# Designing a minibinder against a bacterial DUF4248 domain-containing protein

The target is a DUF4248 domain-containing protein from Bacteria.

Target sequence: MEMRTYTKSELARLYFPMLDADLAMRKLRRWIKQNPALDEALSLCHVSKNADFYSRKQVSLIVEYFDEP

Starting binder sequence: SPEEAVLEILRKNPTPSEEVREQLKPIVREVVKKAVEEARKTGRTLMAAAATALNWFAALIIKVFGEGSPEMSAYVDALEDLISEEIEKYKQ

Computed backbone of the complex, before any changes:
């Protein structure tokens, strides 16, 4: 995959291609919460919690913990 | 086949009761084992193995209940719990 900005829906669907977007996003968020170090690192990337995307830096952190999808 | 075993369980049981979860556990164990073996062969994490296992079950759940159904949501949650329990056994 490319290390770039993804919408939260896009990235979640890459990890969980069999789930619809809403369910996939809920599962990805649950996985992040289960990894508090990752959750904190994402919060420090200067991106609003309400954003509908992950920045390139946030995507790189997610891939570090979960591998490429 | 493990696919047919899962489909039979899902068709008979619209909700993932504790009894249904117990029936699924041996299948989850085998699916997770294979996913972990593949992850280790390709240098991937246990989380990647967990995703592979969950996606495998999700494909079967869709065949029975359809995408976006409340049954699908309930079963995906239940299988994520079972997969997580099984994955914990591979952490030392």
């Amino acid at each position: 995959m490319e290390m770039r900005t993804y919408t939260k829906s896009e990235l979640a669907r890459l990890y969980f291609p069999m789930l619809d977007a809403d369910l996939a996003m809920r599962k990805l968020r649950r996985w992040i919460k289960q990894n508090p170090a990752l959750d904190e690192a994402l919060s420090l990337c200067h991106v609003s919690k309400n954003a509908d995307f992950y920045s390139r830096k946030q995507v790189s952190l997610i891939v570090e913990y979960f591998d490429e999808p | 086949s493990p696919e047919e075993a899962v489909l039979e369980i899902l068709r008979k049981n619209p909700t993932p009761s504790e009894e249904v979860r117990e029936q699924l556990k041996p299948i989850v164990r085998e699916v997770v084992k294979k996913a972990v073996e593949e992850a280790r062969k390709t240098g991937r994490t246990l989380m990647a193995a967990a995703a592979t296992a969950l996606n495998w079950f999700a494909a079967l759940i869709i065949k029975v209940f359809g995408e976006g159904s409340p049954e699908m949501s309930a079963y995906v949650d239940a299988l994520e719990d079972l997969i997580s329990e099984e994955i914990e056994k591979y952490k030392q």

Every structure and binding outcome described here is computed rather than measured.

## Helices 3 and 4 around the target's W31

Predicted affinity for the target after A48E is greatly reduced relative to the starting design. The binder's A48, in helix 3, rests against the target's D67, and with glutamate the complex can no longer be placed reliably. A longer, acidic side chain may both crowd and repel that aspartate.

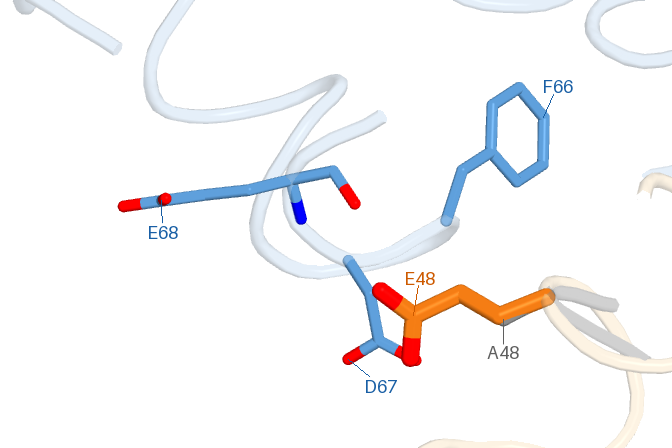
A48E, overlaid on the earlier design's pose, near the target's F66, D67 and E68, with the old side chain gray, the new one orange and target residues blue. In every panel, a dashed line is a polar contact in that particular model; the discussion ignores those that don't recur across predictions.

Against the target, the D77E form is predicted to perform far worse than the current lead, still the starting design. D77, in the binder's helix 4, forms salt bridges with the target's R26 and K27, whereas the variant has no dependable binding geometry. Since the charge is preserved, side-chain length appears to matter here.

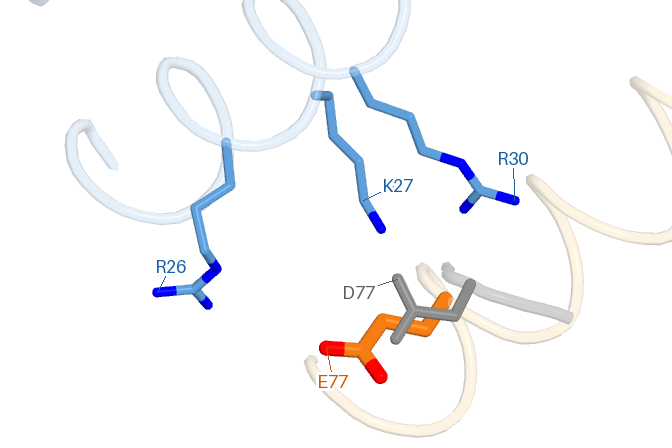
D77E beside the target's R26, K27 and R30.

The computed binding call for E80L is a large loss. E80, also in helix 4, lies against the target's K27 and R30, pairs with both charges and hydrogen bonds to its W31. Leucine can supply none of these polar interactions, which probably explains why the binder's placement becomes uncertain.

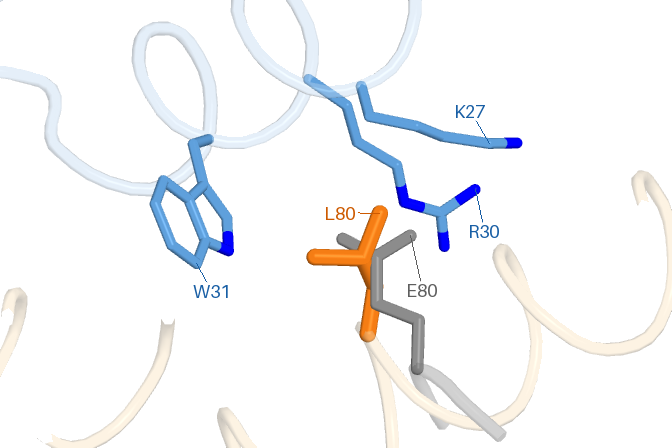
E80L beside the target's K27, R30 and W31.

Modelled affinity falls sharply after A50P. The binder's A50 sits against the target's W31, and the proline variant yields no trustworthy complex. Proline lacks a backbone amide hydrogen and may distort helix 3 where it meets the tryptophan.

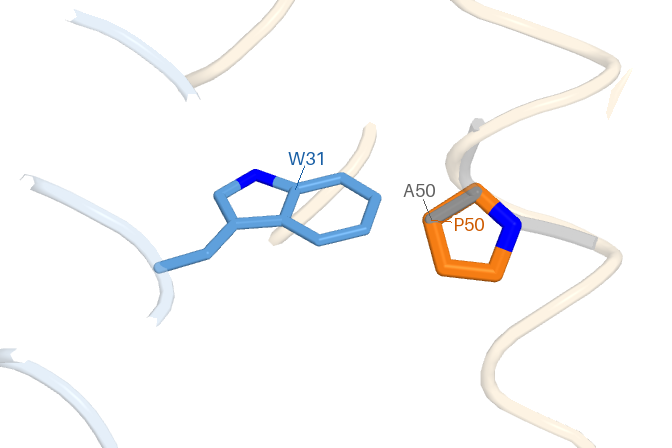
A50P, overlaid on the earlier design's pose, near the target's W31.

The M47R+A51R+G66D form is expected to perform far worse than the current lead. In helix 3, M47 contacts the target's W31 and F66, and A51 also meets that tryptophan; the binder's loop residue G66 has no stable contact. The variant's docking is unresolved. Two long, charged arginines plausibly suit this aromatic patch poorly, but no mutation is tested alone. The starting design remains the lead.

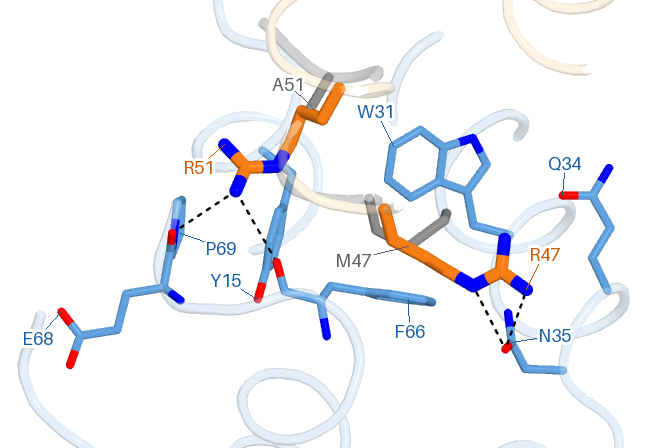
M47R and A51R amid target residues including Y15, W31, Q34 and F66.

## The acidic face of helix 4

The predicted binding call for D81W is a loss. The binder's D81 forms a salt bridge with the target's R30, while tryptophan only grazes that arginine. The large ring apparently cannot make up for the missing charge pair.

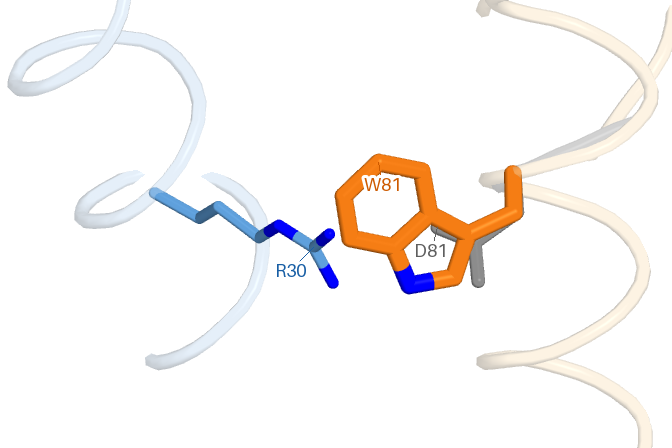
D81W beside the target's R30.

Predicted affinity after E80D is improved. Aspartate keeps the salt bridges to the target's K27 and R30, the hydrogen bond to its W31 and the packing against its K27, giving up only the packing against R30. With no new contact to explain the gain, one possibility is that the shorter, less flexible side chain holds the same network more economically. E80D is carried forward in the current lead.

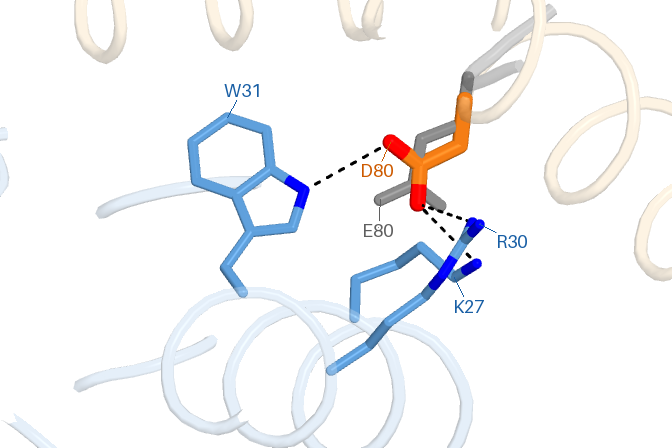
E80D beside the target's K27, R30 and W31.

## Small and polar residues along helices 3 and 4

The A50L+N55D+S73K form is modelled as far worse than the current lead. Beforehand, the binder's A50 meets the target's W31, and S73 in helix 4 hydrogen bonds to the target's R26. N55, in helix 3, hydrogen bonds to the backbone of the target's Y15 and lies along its F16, P17 and M18. No reliable arrangement survives the mutations. Leucine adds bulk, aspartate removes a hydrogen bond donor and lysine brings positive charge near an arginine, so any of them could contribute.

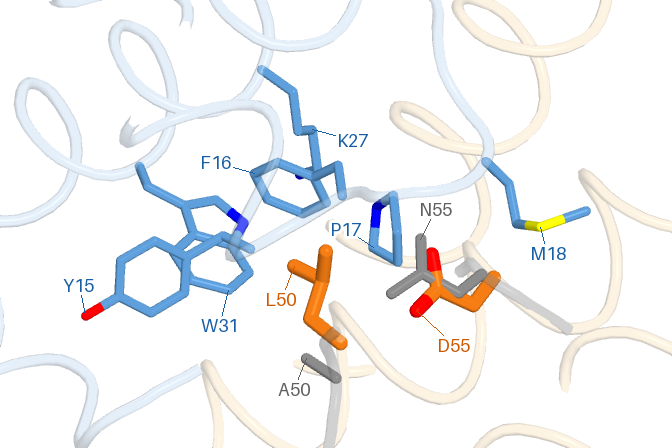
N55D and A50L with the target's Y15, F16, P17, M18, K27 and W31.

The computed call for D77Q is a large loss. The salt bridges to the target's R26 and K27 give way to a glancing contact with its R30. The binder's S73 also loses its hydrogen bond to the target's R26, and N55 its packing on the target's P17. Together with D77E, this suggests that the position needs aspartate's short reach, probably along with its charge.

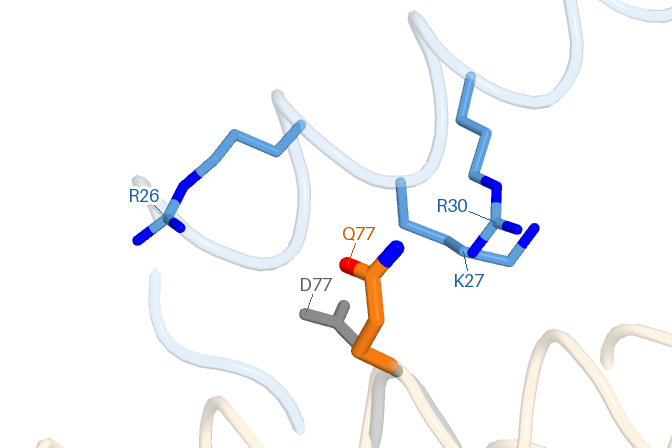
D77Q beside the target's R26, K27 and R30.

Expected affinity after A48G is much reduced. In the current lead, A48 only brushes the target's F66 and D67, and glycine does the same, so the contacts do not explain the result. Glycine may destabilize helix 3, while the earlier glutamate may be too large or too acidic.

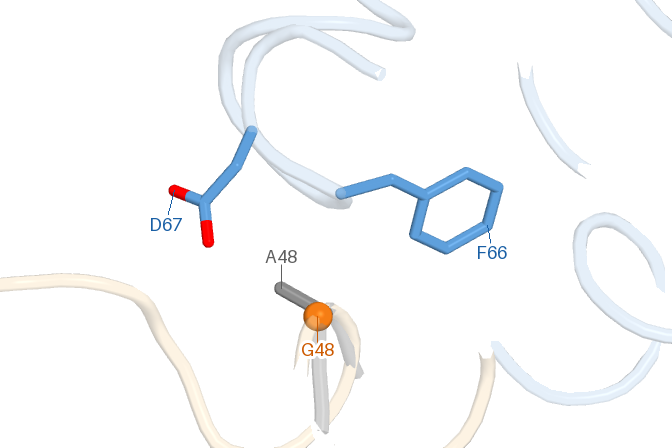
A48G beside the target's F66 and D67.

Against the target, A48L+N55D+D77N is predicted to perform far worse than the current lead. The mutations enlarge a small side chain beside the target's F66 and D67, remove the amide that bonds to its Y15 backbone, and neutralize the partner of its R26 and K27. The resulting complex is too uncertain to interpret. N55D appears in both unfavorable combinations, but its own effect is not isolated. The lead still carries only E80D.

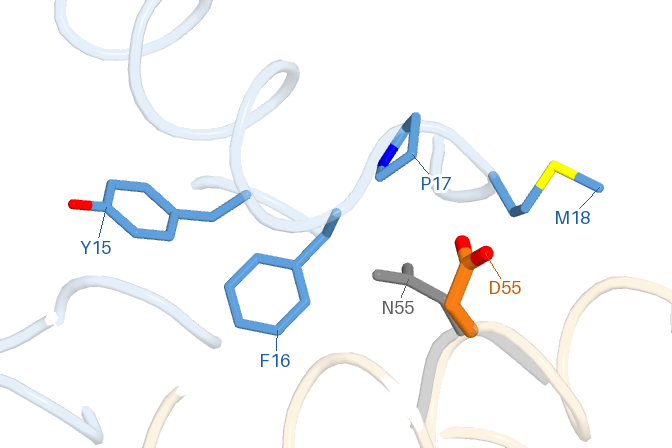
N55D beside the target's Y15, F16, P17 and M18.

## Around the target's M18 loop

The predicted binding call for L10V+A59G+K63E is a gain. Binder positions 10, in helix 1, and 63, in helix 3, make no lasting target contact before or after. Position 59, also in helix 3, skims the target's M18 as either alanine or glycine, and the binder's M72 loses its packing on the target's L19. These contacts do not account for the gain, and no single mutation can be credited. All three enter the current lead.

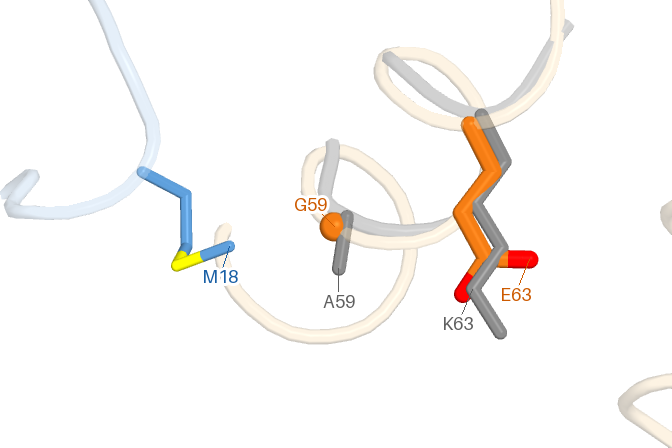
A59G and K63E with the target's M18.

Modelled affinity improves after M72H. Methionine at this helix 4 position has only marginal contact with the target's M18 and L19, whereas histidine hydrogen bonds to the M18 backbone. The binder's N55 gains a bond to that backbone too, and A58 settles against the same residue. Packing is lost between binder E67 and target D20, and between binder V76 and target K27. A loop can leave backbone groups free for hydrogen bonding, and engaging them probably outweighs these losses. M72H is retained.

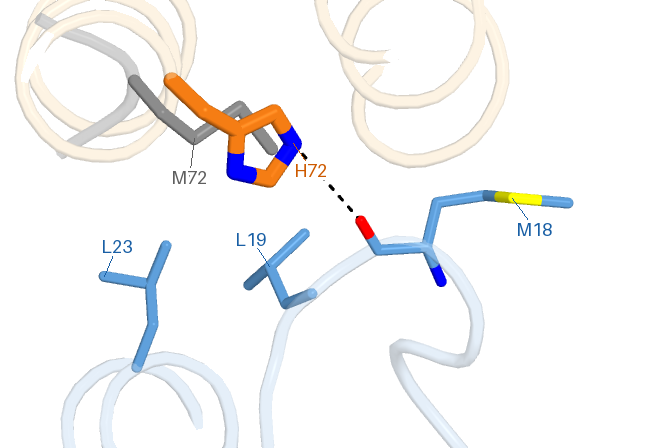
M72H beside the target's M18, L19 and L23.

The L79V form is predicted to perform about on a par with the current lead. Neither side chain at this helix 4 position engages the target consistently, which fits the neutral result, although the binder's E67 regains contact with the target's D20. The mutation is not kept.

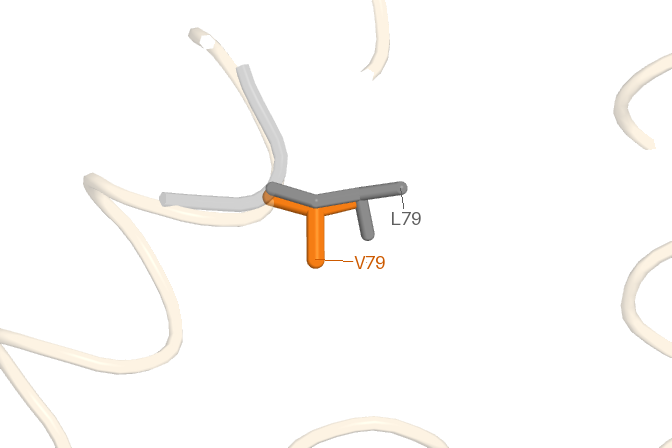
L79V, with no target residue close enough to be drawn.

The computed binding call for W56F+E67K is a gain. Position 56, in the binder's helix 3, makes no steady contact with either ring. In the following loop, E67 only skirts the target's R13, L19 and D20, but lysine hydrogen bonds to the target's P17 backbone and lies against its M18 and L19. The binder's N55 loses its bond to the M18 backbone. Lysine's hydrocarbon stem and terminal amine seem well suited to this loop, although W56F may also contribute. Both join the current lead.

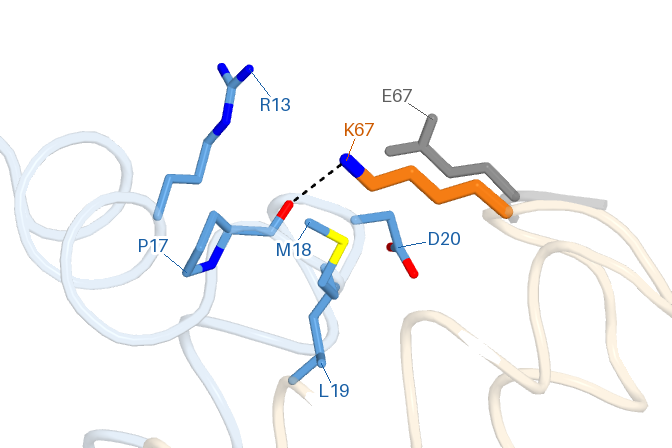
E67K beside the target's R13, P17, M18, L19 and D20.

## Near the target's K27 and R30

Predicted affinity after L54Q+D80H is greatly reduced. The binder's L54, in helix 3, packs against the target's F16, while D80 bonds to its K27, R30 and W31. The variant adopts no credible binding mode. Losing the carboxylate is a plausible cause, as with E80L, but placing polar glutamine against phenylalanine may also be costly.

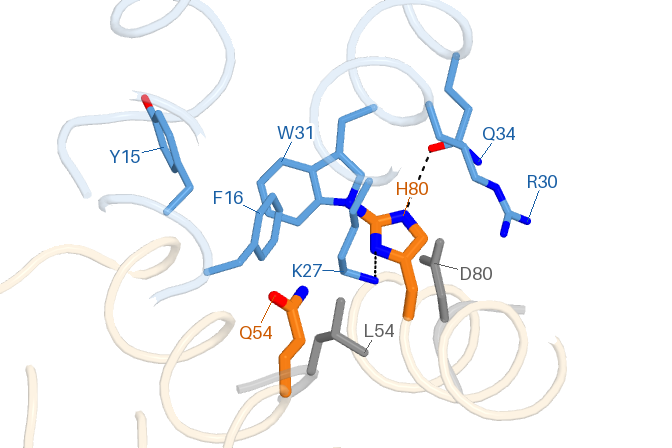
D80H and L54Q with the target's Y15, F16, K27, R30, W31 and Q34.

The S84D form is expected to perform worse than the current lead. Serine in helix 4 just reaches the target's Q34, whereas aspartate forms salt bridges with its K27 and R30. The binder's A51 gains packing on the target's F16, and L54 on its L19 and K27. However, binder A50 loses contact with target W31, and binder K67 its packing on target M18 and L19. The added charge pairs may draw the binder away from a better overall fit, and the mutation is dropped.

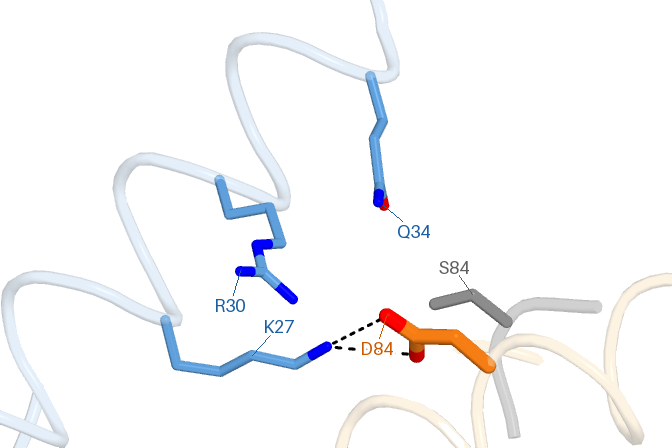
S84D beside the target's K27, R30 and Q34.

## The interface as a whole

The best design carries L10V+W56F+A59G+K63E+E67K+M72H+E80D. It is predicted to bind far better than the starting design, with a confidently modelled interface.

Final binder sequence: SPEEAVLEIVRKNPTPSEEVREQLKPIVREVVKKAVEEARKTGRTLMAAAATALNFFAGLIIEVFGKGSPEHSAYVDALDDLISEEIEKYKQ

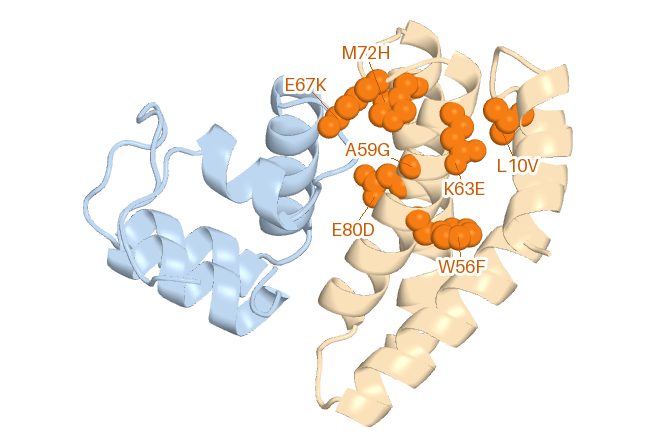
The whole final complex, with the target pale blue, the binder pale orange and side chains that differ from the start shown as orange spheres.

The predictions favor short acidic side chains at binder positions 77, 80 and 81, facing the target's K27 and R30, with D80 also bonding to its W31. They favor a nonpolar face on helix 3: the binder's M47, A50 and A51 cover the target's W31, L54 meets its F16, and A48 stays small beside its D67. The binder's R44 and T45, never varied, hold the target's D67 and E68.

Along the target's Y15 to L19 stretch, the favored arrangement combines backbone hydrogen bonds from the binder's N55, K67 and H72 with nonpolar packing from A58, I62 and V76.

The predictions argue against lengthening D77, removing the charge at 77, 80 or 81, and introducing glutamate or glycine at 48 or proline at 50. Bulky or charged replacements on the face covering the target's W31 also look unfavorable, though they are tested only in combination. An additional salt bridge, as at binder position 84, is not favored when it comes at the expense of established packing.